The target is the co-chaperonin GroES from Bacteria candidate phyla.

Target sequence: MAQSEIRPLGNRVLVKPHDEEDTIAGGLLVPPSASDDKRPAIGEVLKLGIGKDKDGKPVVFQVKTGDTIYFKKYSPEEVEIDGEKFLILDADDILAVIK

Starting antibody Fv, numbered sequentially along each chain: VH: QVQLKESGPGLVAPSQSLSITCTVSGFSVEYSKISWIRQPPGKGLEWLGVILSFDKTLYNSAFLSRLSISKDNSKSQVFLKMNSLQTDDTAIYYCVRRTMFGRAVWGAGTTVTVSS VL: DVLMTQTPLSLPVSLGDQASISCRSSQSLLGLYGSNRLEWYLQKPGQSPQLLIYKASNRASGVPDRFSGSGSGTDFTLKINRVEAEDLGLYYCFQSLGNPRTFGGGTKLEIK

In silico complex, binder last:
């Protein structure tokens, strides 16, 4: 199935995670870490959630489609489509946007 | 089922350009990594380049000035273009999908012969 | 370029033998995330290459357990326990850490 069939709801975003090859090719600096398990995850925002947040208010995002982000490594829900990994994560778990 | 199929010109005259199309099925090309690899007759494998998950391309520096890789997501196609062919560019040309989950699927390859 | 040196270039065996193929890289293949960016491929006569091993030691899906990979950094080994006729062909190691990506020169596994 194409990734376009998934639309996050509420205060969530759909993210395509970077693997090591994508990170190196993009020229991204990987923050120093004592181990791989503590390293922030990196990915690209594909879609923004629609509807209302947990408080019933319209969702407002500080990121946009196409942004490269650092986010908390273990908070996302993983989805595999046609051998490719995608993530659905709460926008509050986004740590930074890389310009 | 994941499949890749290369389609190219077969015979090309020296100094001309090569265009090869890789048509894929069973996966979305949009966020896939597609590599181009060739094998001259009786020789080993030579990596040409890759289009990565976010459309960034990497090229073998030996080919950088004459090689381009592009794609069309709506047609499920990846393209290899190589200019200024010479006889030592004669080879079987492959497109290859590699994933994060330890899979690699190769096309059957297309033979390109560079001859007068 | 990262040079990939395979030995031996030709490996004659009898069916049922153990086979061992070496791949040495001119630079460490240990990646940023702690995995070796080294793969092994088998090209049977008249066929496209097929993936056997990724990240130096993980068998790809559908690959028999008589194949095993080991090594780290610059020295890697593919072992075949009890060679079968379907294992004959050309073996290549491949690195995906450096640019360009490079293959070893190949090892022909053939009958004595």
């Amino acid at each position: 199935m194409a990734q376009s069939e998934i639309r996050p709801l509420g205060n969530r975003v759909l993210v395509k995670p970077h693997d090591e090859e994508d990170t190196i090719a993009g020229g991204l600096l990987v923050p120093p870490s004592a181990s791989d398990d503590k390293r922030p995850a990196i990915g690209e925002v594909l879609k923004l959630g629609i509807g209302k947040d947990k408080d019933g208010k319209p969702v407002v995002f500080q990121v946009k489609t196409g942004d490269t982000i650092y986010f908390k490594k273990y908070s996302p829900e993983e989805v595999e489509i046609d051998g490719e990994k995608f993530l659905i994560l709460d926008a509050d778990d986004i740590l930074a946007v890389i310009k | 089922q994941v499949q890749l199929k290369e389609s190219g010109p077969g015979l090309v005259a020296p100094s001309q350009s090569l265009s090869i199309t890789c048509t894929v099925s069973g996966f979305s090309v949009e966020y896939s990594k597609i590599s181009w690899i060739r094998q001259p007759p009786g020789k080993g494998l030579e990596w040409l380049g890759v289009i990565l998950s976010f459309d960034k391309t990497l090229y073998n520096s030996a080919f950088l000035s004459r090689l381009s890789i592009s794609k069309d997501n709506s047609k499920s196609q990846v393209f290899l273009k190589m200019n200024s062919l010479q006889t030592d560019d004669t080879a079987i040309y492959y497109c290859v999908r590699r994933t994060m989950f330890g899979r690699a699927v190769w096309g059957a390859g297309t033979t390109v012969t560079v001859s007068s | 370029d990262v040079l990939m040196t395979q030995t031996p270039l030709s490996l004659p065996v009898s069916l049922g033998d153990q086979a061992s193929i070496s791949c040495r890289s001119s630079q460490s293949l240990l990646g940023l995330y702690g995995s070796n960016r080294l793969e092994w491929y088998l090209q049977k006569p008249g066929q496209s290459p097929q993936l056997l091993i990724y990240k130096a030691s993980n068998r790809a899906s559908g690959v028999p357990d008589r194949f095993s990979g080991s090594g780290s950094g610059t020295d890697f080994t593919l072992k075949i326990n009890r060679v079968e006729a379907e294992d004959l062909g050309l073996y290549y190691c491949f690195q995906s850490l450096g640019n360009p990506r490079t293959f070893g020169g190949g090892t022909k596994l053939e009958i004595k």

Every structure and every effect on binding described here is a computed prediction, not a measurement.

The first candidate combines heavy-chain p.Ser32Gly and p.Phe54Tyr. Ser32, in CDR-H1, hydrogen-bonds to target Glu84, while Phe54, in CDR-H2, rests against target Lys16, His18, Asp22 and Glu44. The pair is predicted to destabilize the complex severely, and no reliable pose emerges. Glycine gives up a bonding hydroxyl and tyrosine adds one that needs room and a partner, so either could be responsible.

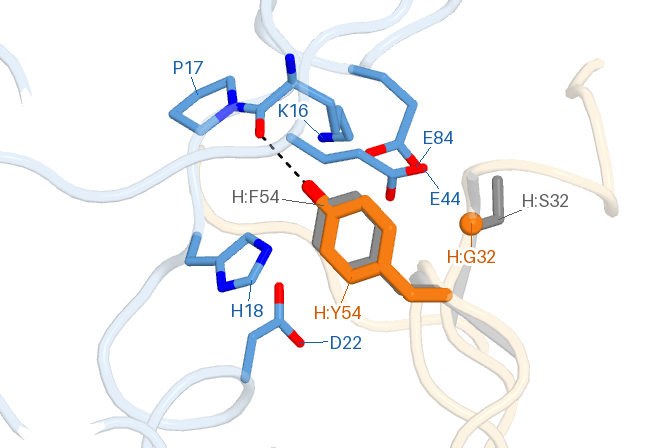
Heavy-chain p.Ser32Gly and p.Phe54Tyr near target Lys16, His18, Asp22, Glu44 and Glu84, with old side chains gray, new ones orange and target residues blue. The close-ups each come from a single predicted structure, whose polar contacts are dashed; the text goes by what most predictions agree on, which may be fewer bonds.

Heavy-chain p.Leu52Pro and p.Thr99Leu replace a CDR-H2 leucine lying against target Glu21 and a CDR-H3 threonine grazing target Gly83 and Glu84. Binding is predicted to be greatly impaired, with no dependable placement. Proline may distort its loop, or leucine may suit the acidic surroundings poorly.

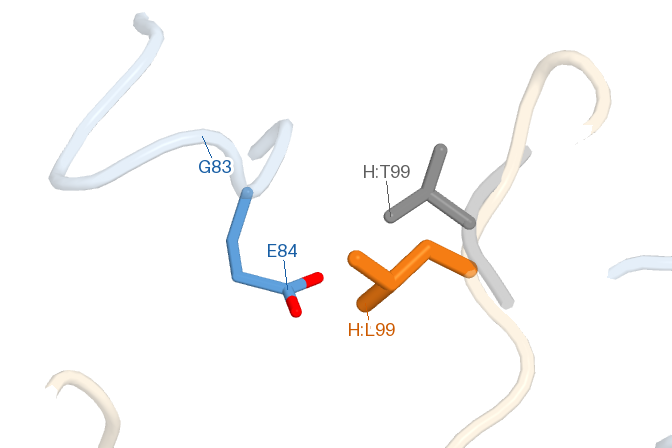
Heavy-chain p.Thr99Leu beside target Gly83 and Glu84.

Next come heavy-chain p.Ser53Val and p.Phe54Leu, with light-chain p.Gly31Leu. Ser53 brushes target Asp22, Phe54 covers the patch around target Lys16 and His18, and Gly31, in CDR-L1, skims target Glu20. This candidate is predicted to destabilize the complex greatly, and its pose is uncertain. It loses a flat ring and puts greasy groups near carboxylates, both plausible costs.

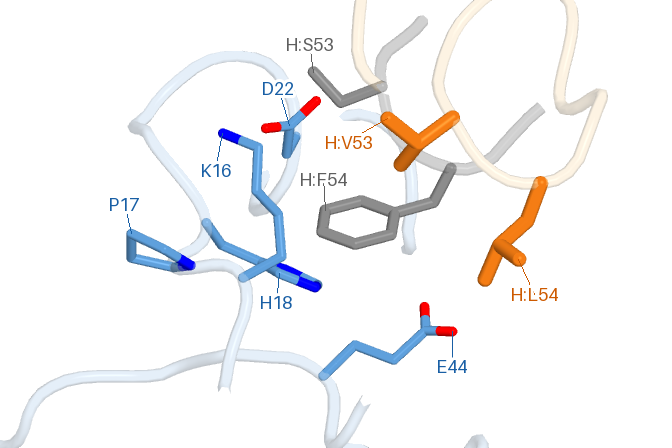
Heavy-chain p.Ser53Val and p.Phe54Leu, overlaid on the parent's pose, near target Lys16, His18, Asp22 and Glu44.

Heavy-chain p.Glu30Ser, at a CDR-H1 position without lasting target contact, now accompanies heavy-chain p.Phe54Tyr, on the ring beside target Lys16 and Glu44. The combination is predicted to impair binding severely, again without a credible pose. Suspicion falls on the tyrosine, which is shared with the first candidate, although it is not tested alone.

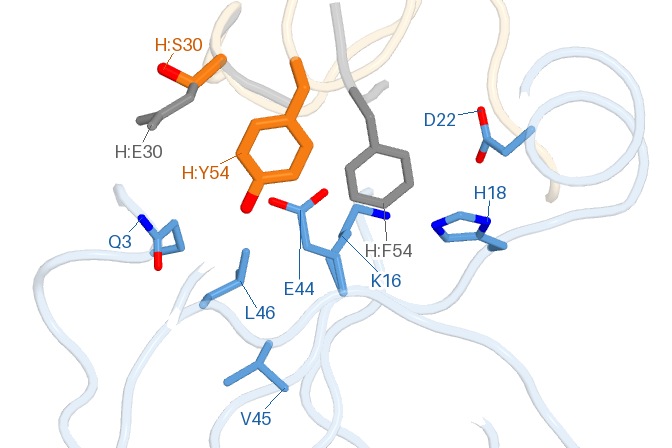
Heavy-chain p.Glu30Ser and p.Phe54Tyr, overlaid on the parent's pose, near target Gln3, Lys16, His18, Glu44 and Leu46.

Another candidate brings together heavy-chain p.Gly26Lys, p.Leu52Trp and p.Leu58Phe. Gly26 in CDR-H1 grazes target Asp82, Leu52 lies against target Glu21, and Leu58 in CDR-H2 has no consistent contact. The changes are predicted to stabilize the complex, and all three pass into the new parent. Lys26, Trp52 and Phe58 only brush target Asp82, Glu44 and Thr23, respectively, but the pose shifts. Heavy-chain Ser53 gains a hydrogen bond to target Glu44, and heavy-chain Tyr31 loses its packing against target Lys16. Heavy-chain Phe54 leaves target Lys16 and His18 for Leu46 and Gly66. This less polar seat for the ring may explain the gain.

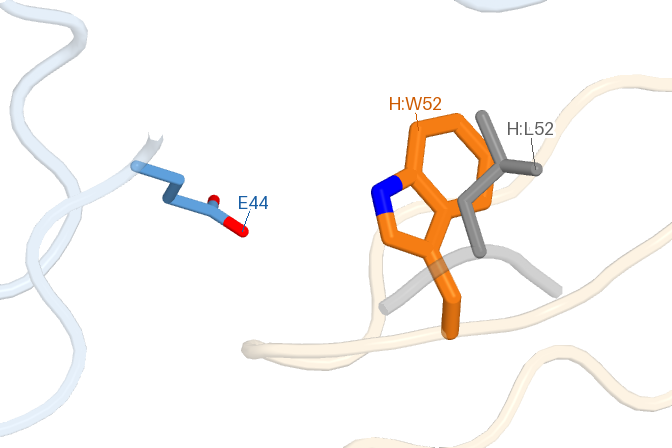
Heavy-chain p.Leu52Trp near target Glu44, with the old binder overlaid on the new pose.

Heavy-chain p.Lys33Tyr and p.Phe54Lys alter a CDR-H1 lysine that forms salt bridges with target Asp19, Glu21 and Asp22, and the ring now seated on target Glu44, Leu46, Thr65 and Gly66. The pair is predicted to impair binding drastically, leaving no trustworthy pose. Tyrosine cannot balance a cluster of negative charges, and lysine is probably a poor substitute for an aromatic face.

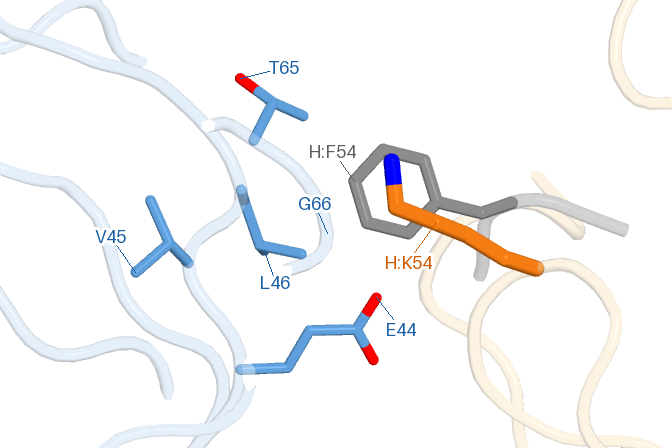
Heavy-chain p.Phe54Lys near target Glu44, Leu46, Thr65 and Gly66.

Heavy-chain p.Phe27His is paired with light-chain p.Gly31Arg. Phe27, in CDR-H1, leans on target Asp82, and Gly31 lightly touches target Glu20. The complex is predicted to be strongly destabilized, and its arrangement is unresolved. Arginine near glutamate looks attractive, but replacing glycine can strain or crowd a loop, and histidine may support CDR-H1 less well than phenylalanine.

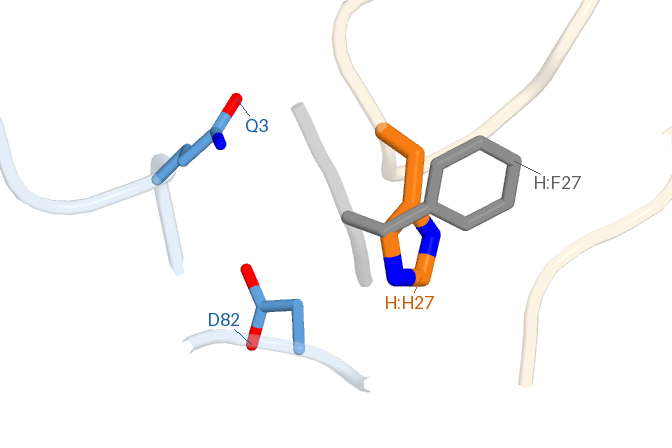
Heavy-chain p.Phe27His near target Gln3 and Asp82.

In heavy-chain p.Phe58Asn and p.Arg98Glu, the outgoing residues are a ring grazing target Thr23 and a CDR-H3 arginine salt-bridged to target Glu21. This candidate is predicted to impair binding greatly and yields no reliable pose. The charge reversal is the likelier cause, since it would turn attraction to the acidic loop into repulsion.

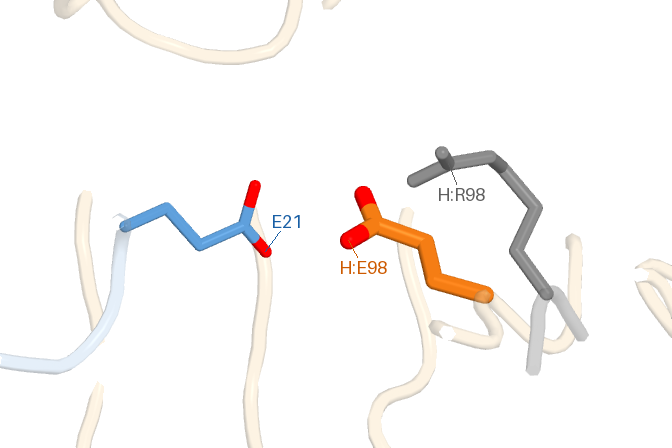
Heavy-chain p.Arg98Glu beside target Glu21.

The next candidate carries heavy-chain p.Lys56Gln and light-chain p.Arg101Asp. Lys56, in CDR-H2, forms a salt bridge with target Glu44, and Arg101, in CDR-L3, hydrogen-bonds to the backbone of target Glu21. Together the changes are predicted to destabilize the complex severely, with no convincing placement. Both remove positive charge facing an acidic surface, and aspartate probably adds repulsion.

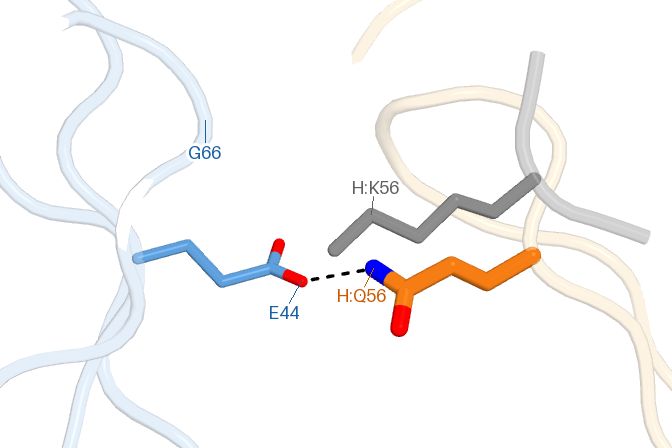
Heavy-chain p.Lys56Gln near target Glu44 and Gly66.

Heavy-chain p.Phe27Lys and p.Phe54Tyr change the ring against target Asp82 and the ring on the patch around target Leu46. Binding is predicted to be heavily impaired, and the pose is indeterminate. Tyr54 has now accompanied a large loss with three different partners, suggesting that its hydroxyl is unwelcome, though Lys27 may contribute here.

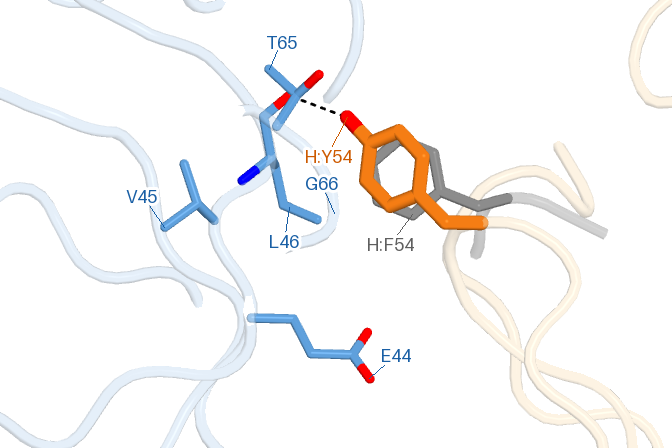
Heavy-chain p.Phe54Tyr near target Glu44, Leu46, Thr65 and Gly66.

Heavy-chain p.Trp52Gln comes with light-chain p.Leu32Ile. Trp52 only skims target Glu44, while Leu32, in CDR-L1, rests on target Val30 and hydrogen-bonds through its backbone to target Glu20. The pair is predicted to improve binding, and this candidate becomes the parent. Gln52 hydrogen-bonds to target Asp22, whereas Ile32 just brushes target Glu20, Leu29 and Pro32, and heavy-chain Ser53 loses its bond to target Glu44. An amide that engages the acidic loop may be more useful than a little-used indole, but the two changes cannot be credited separately.

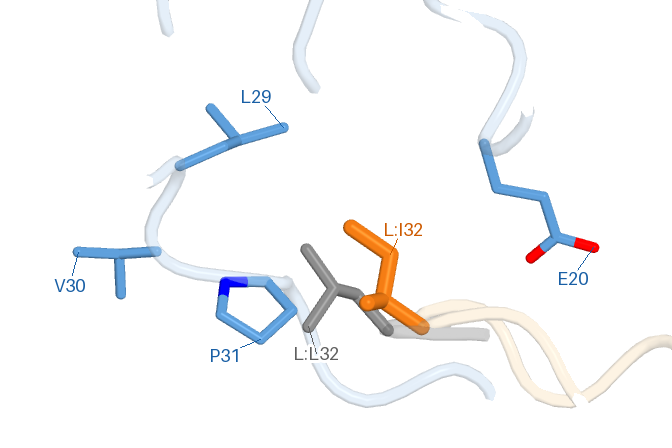
Light-chain p.Leu32Ile near target Glu20, Leu29, Val30 and Pro31.

Two arginines are replaced in heavy-chain p.Arg103Ser and light-chain p.Arg101Tyr. The former, in CDR-H3, lies against target Gly83, and the latter bonds to the backbone of target Glu21. The result is predicted to destabilize the complex. Tyr101 keeps that bond and adds packing on Glu21, and the light-chain Gly34 backbone gains a bond to target Glu20. However, Ser103 makes no lasting contact, and heavy-chain Gln52 and Met100 lose contact with target Asp22 and His18, respectively. These losses and the reduced positive charge probably outweigh the gains.

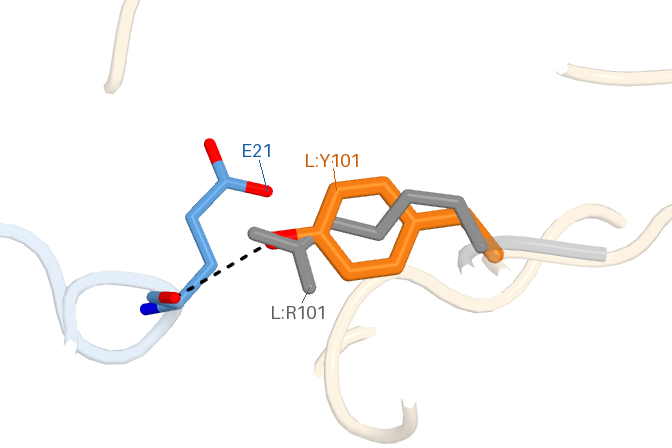
Light-chain p.Arg101Tyr beside target Glu21.

Heavy-chain p.Phe27Tyr and p.Ser53Glu alter light contacts: Phe27 now only grazes target Asp82, and Ser53 brushes target Lys16, Glu44 and Leu46. Binding is predicted to be essentially unchanged, so the parent stays. Both new residues pack more closely against those same neighbors, but Glu53 brings a like charge close to target Glu44. Heavy-chain Gln52, Arg97 and Met100 also lose interactions with target Asp22, Glu84 and His18, respectively. Better packing may simply offset poorer electrostatics.

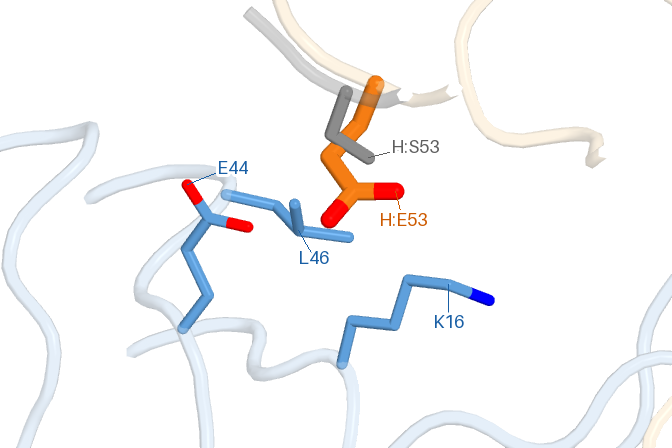
Heavy-chain p.Ser53Glu near target Lys16, Glu44 and Leu46.

Heavy-chain p.Tyr31Phe is tried with heavy-chain p.Ala104Ser. Tyr31, in CDR-H1, sits against target Leu46, Lys47 and Phe86 and hydrogen-bonds through its backbone to target Lys16, while Ala104 in CDR-H3 has no steady partner. This candidate is predicted to stabilize the complex, and both changes are carried forward. Phe31 preserves the tyrosine's contacts, Ser104 stays clear of the target, and the heavy-chain Phe27 backbone gains a hydrogen bond to target Gln3. Shedding a hydroxyl may suit this largely nonpolar patch, although the contacts do not clearly explain the gain.

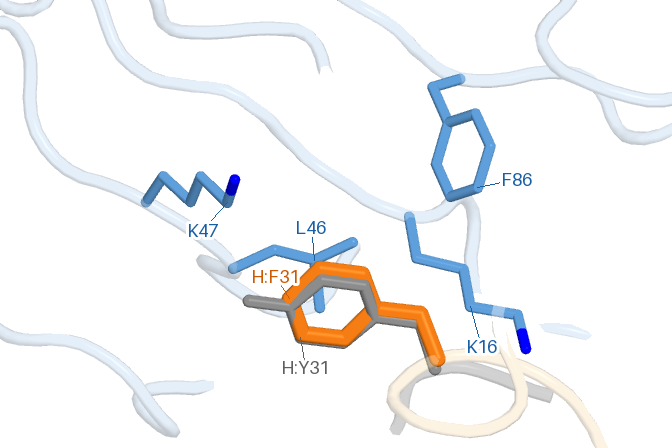
Heavy-chain p.Tyr31Phe near target Lys16, Leu46, Lys47 and Phe86.

Heavy-chain p.Lys26Trp and p.Phe27Leu are combined with light-chain p.Gly31Asn. In the parent, Lys26 rests on target Met1, Phe27 makes its backbone bond to target Gln3, and Gly31 skims target Glu20. The changes are predicted to impair binding and are not kept. Trp26 only grazes target Met1 and Asp82, and Leu27 packs against Asp82 without the Gln3 bond. Asn31 hydrogen-bonds to target Glu20, but light-chain Tyr33 loses its backbone bond to that residue. Heavy-chain Arg97 gains packing on target Glu84 as heavy-chain Thr99 loses it, and heavy-chain Gln52 loses its bond to target Asp22. The new contacts apparently fail to repay the lost ones.

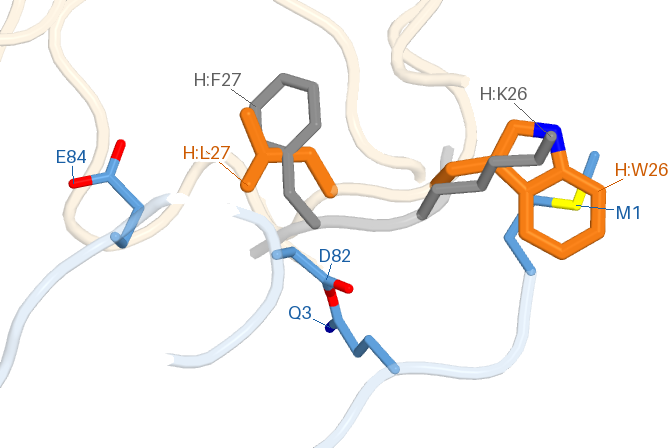
Heavy-chain p.Lys26Trp and p.Phe27Leu near target Met1, Gln3, Asp82 and Glu84.

The best design therefore differs from the start by heavy-chain p.Gly26Lys, p.Tyr31Phe, p.Leu52Gln, p.Leu58Phe and p.Ala104Ser, and light-chain p.Leu32Ile. It is predicted to improve binding greatly over the start, with moderate confidence in the modelled interface.

Final sequence: VH: QVQLKESGPGLVAPSQSLSITCTVSKFSVEFSKISWIRQPPGKGLEWLGVIQSFDKTFYNSAFLSRLSISKDNSKSQVFLKMNSLQTDDTAIYYCVRRTMFGRSVWGAGTTVTVSS VL: DVLMTQTPLSLPVSLGDQASISCRSSQSLLGIYGSNRLEWYLQKPGQSPQLLIYKASNRASGVPDRFSGSGSGTDFTLKINRVEAEDLGLYYCFQSLGNPRTFGGGTKLEIK

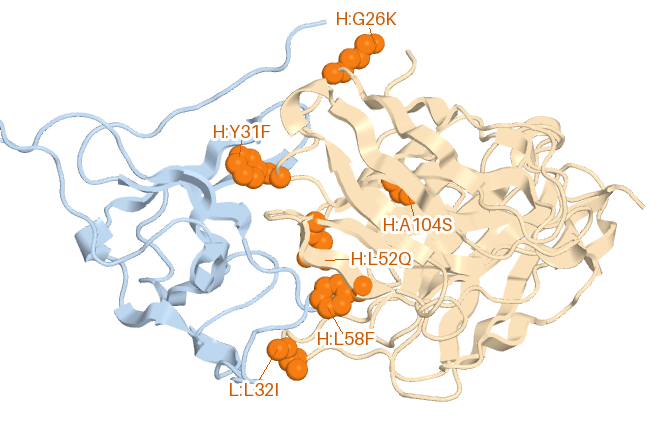
The whole final complex, with the target pale blue, the binder pale orange and side chains that differ from the start as orange spheres.

The predictions favor a binder that meets this target's acidic residues with positive charge. Heavy-chain Lys33 and Arg98 and light-chain Arg37 form salt bridges to the target loop from Asp19 to Asp22. Heavy-chain Lys56 and Arg97 pair with target Glu44 and Glu84, and light-chain Lys55 with target Asp37. Hydrogen-bonding groups complete the hold on the acidic loop, notably heavy-chain Gln52 and light-chain Tyr33, Ser35, Ser96 and Arg101.

Around target Leu46, the predictions favor plain aromatic rings: heavy-chain Phe31 toward target Lys47 and Phe86, and heavy-chain Phe54 toward target Thr65 and Gly66. Heavy-chain Met100 and Phe101 add packing near target His18 and on target Lys85, and heavy-chain position 27 fares best with phenylalanine or tyrosine.

They disfavor removing or reversing positive charges that face the target, replacing heavy-chain Phe54 even with tyrosine, putting proline at heavy-chain position 52, and enlarging light-chain Gly31. Because every candidate combines changes, these preferences are inferred from patterns and are not established for any single residue.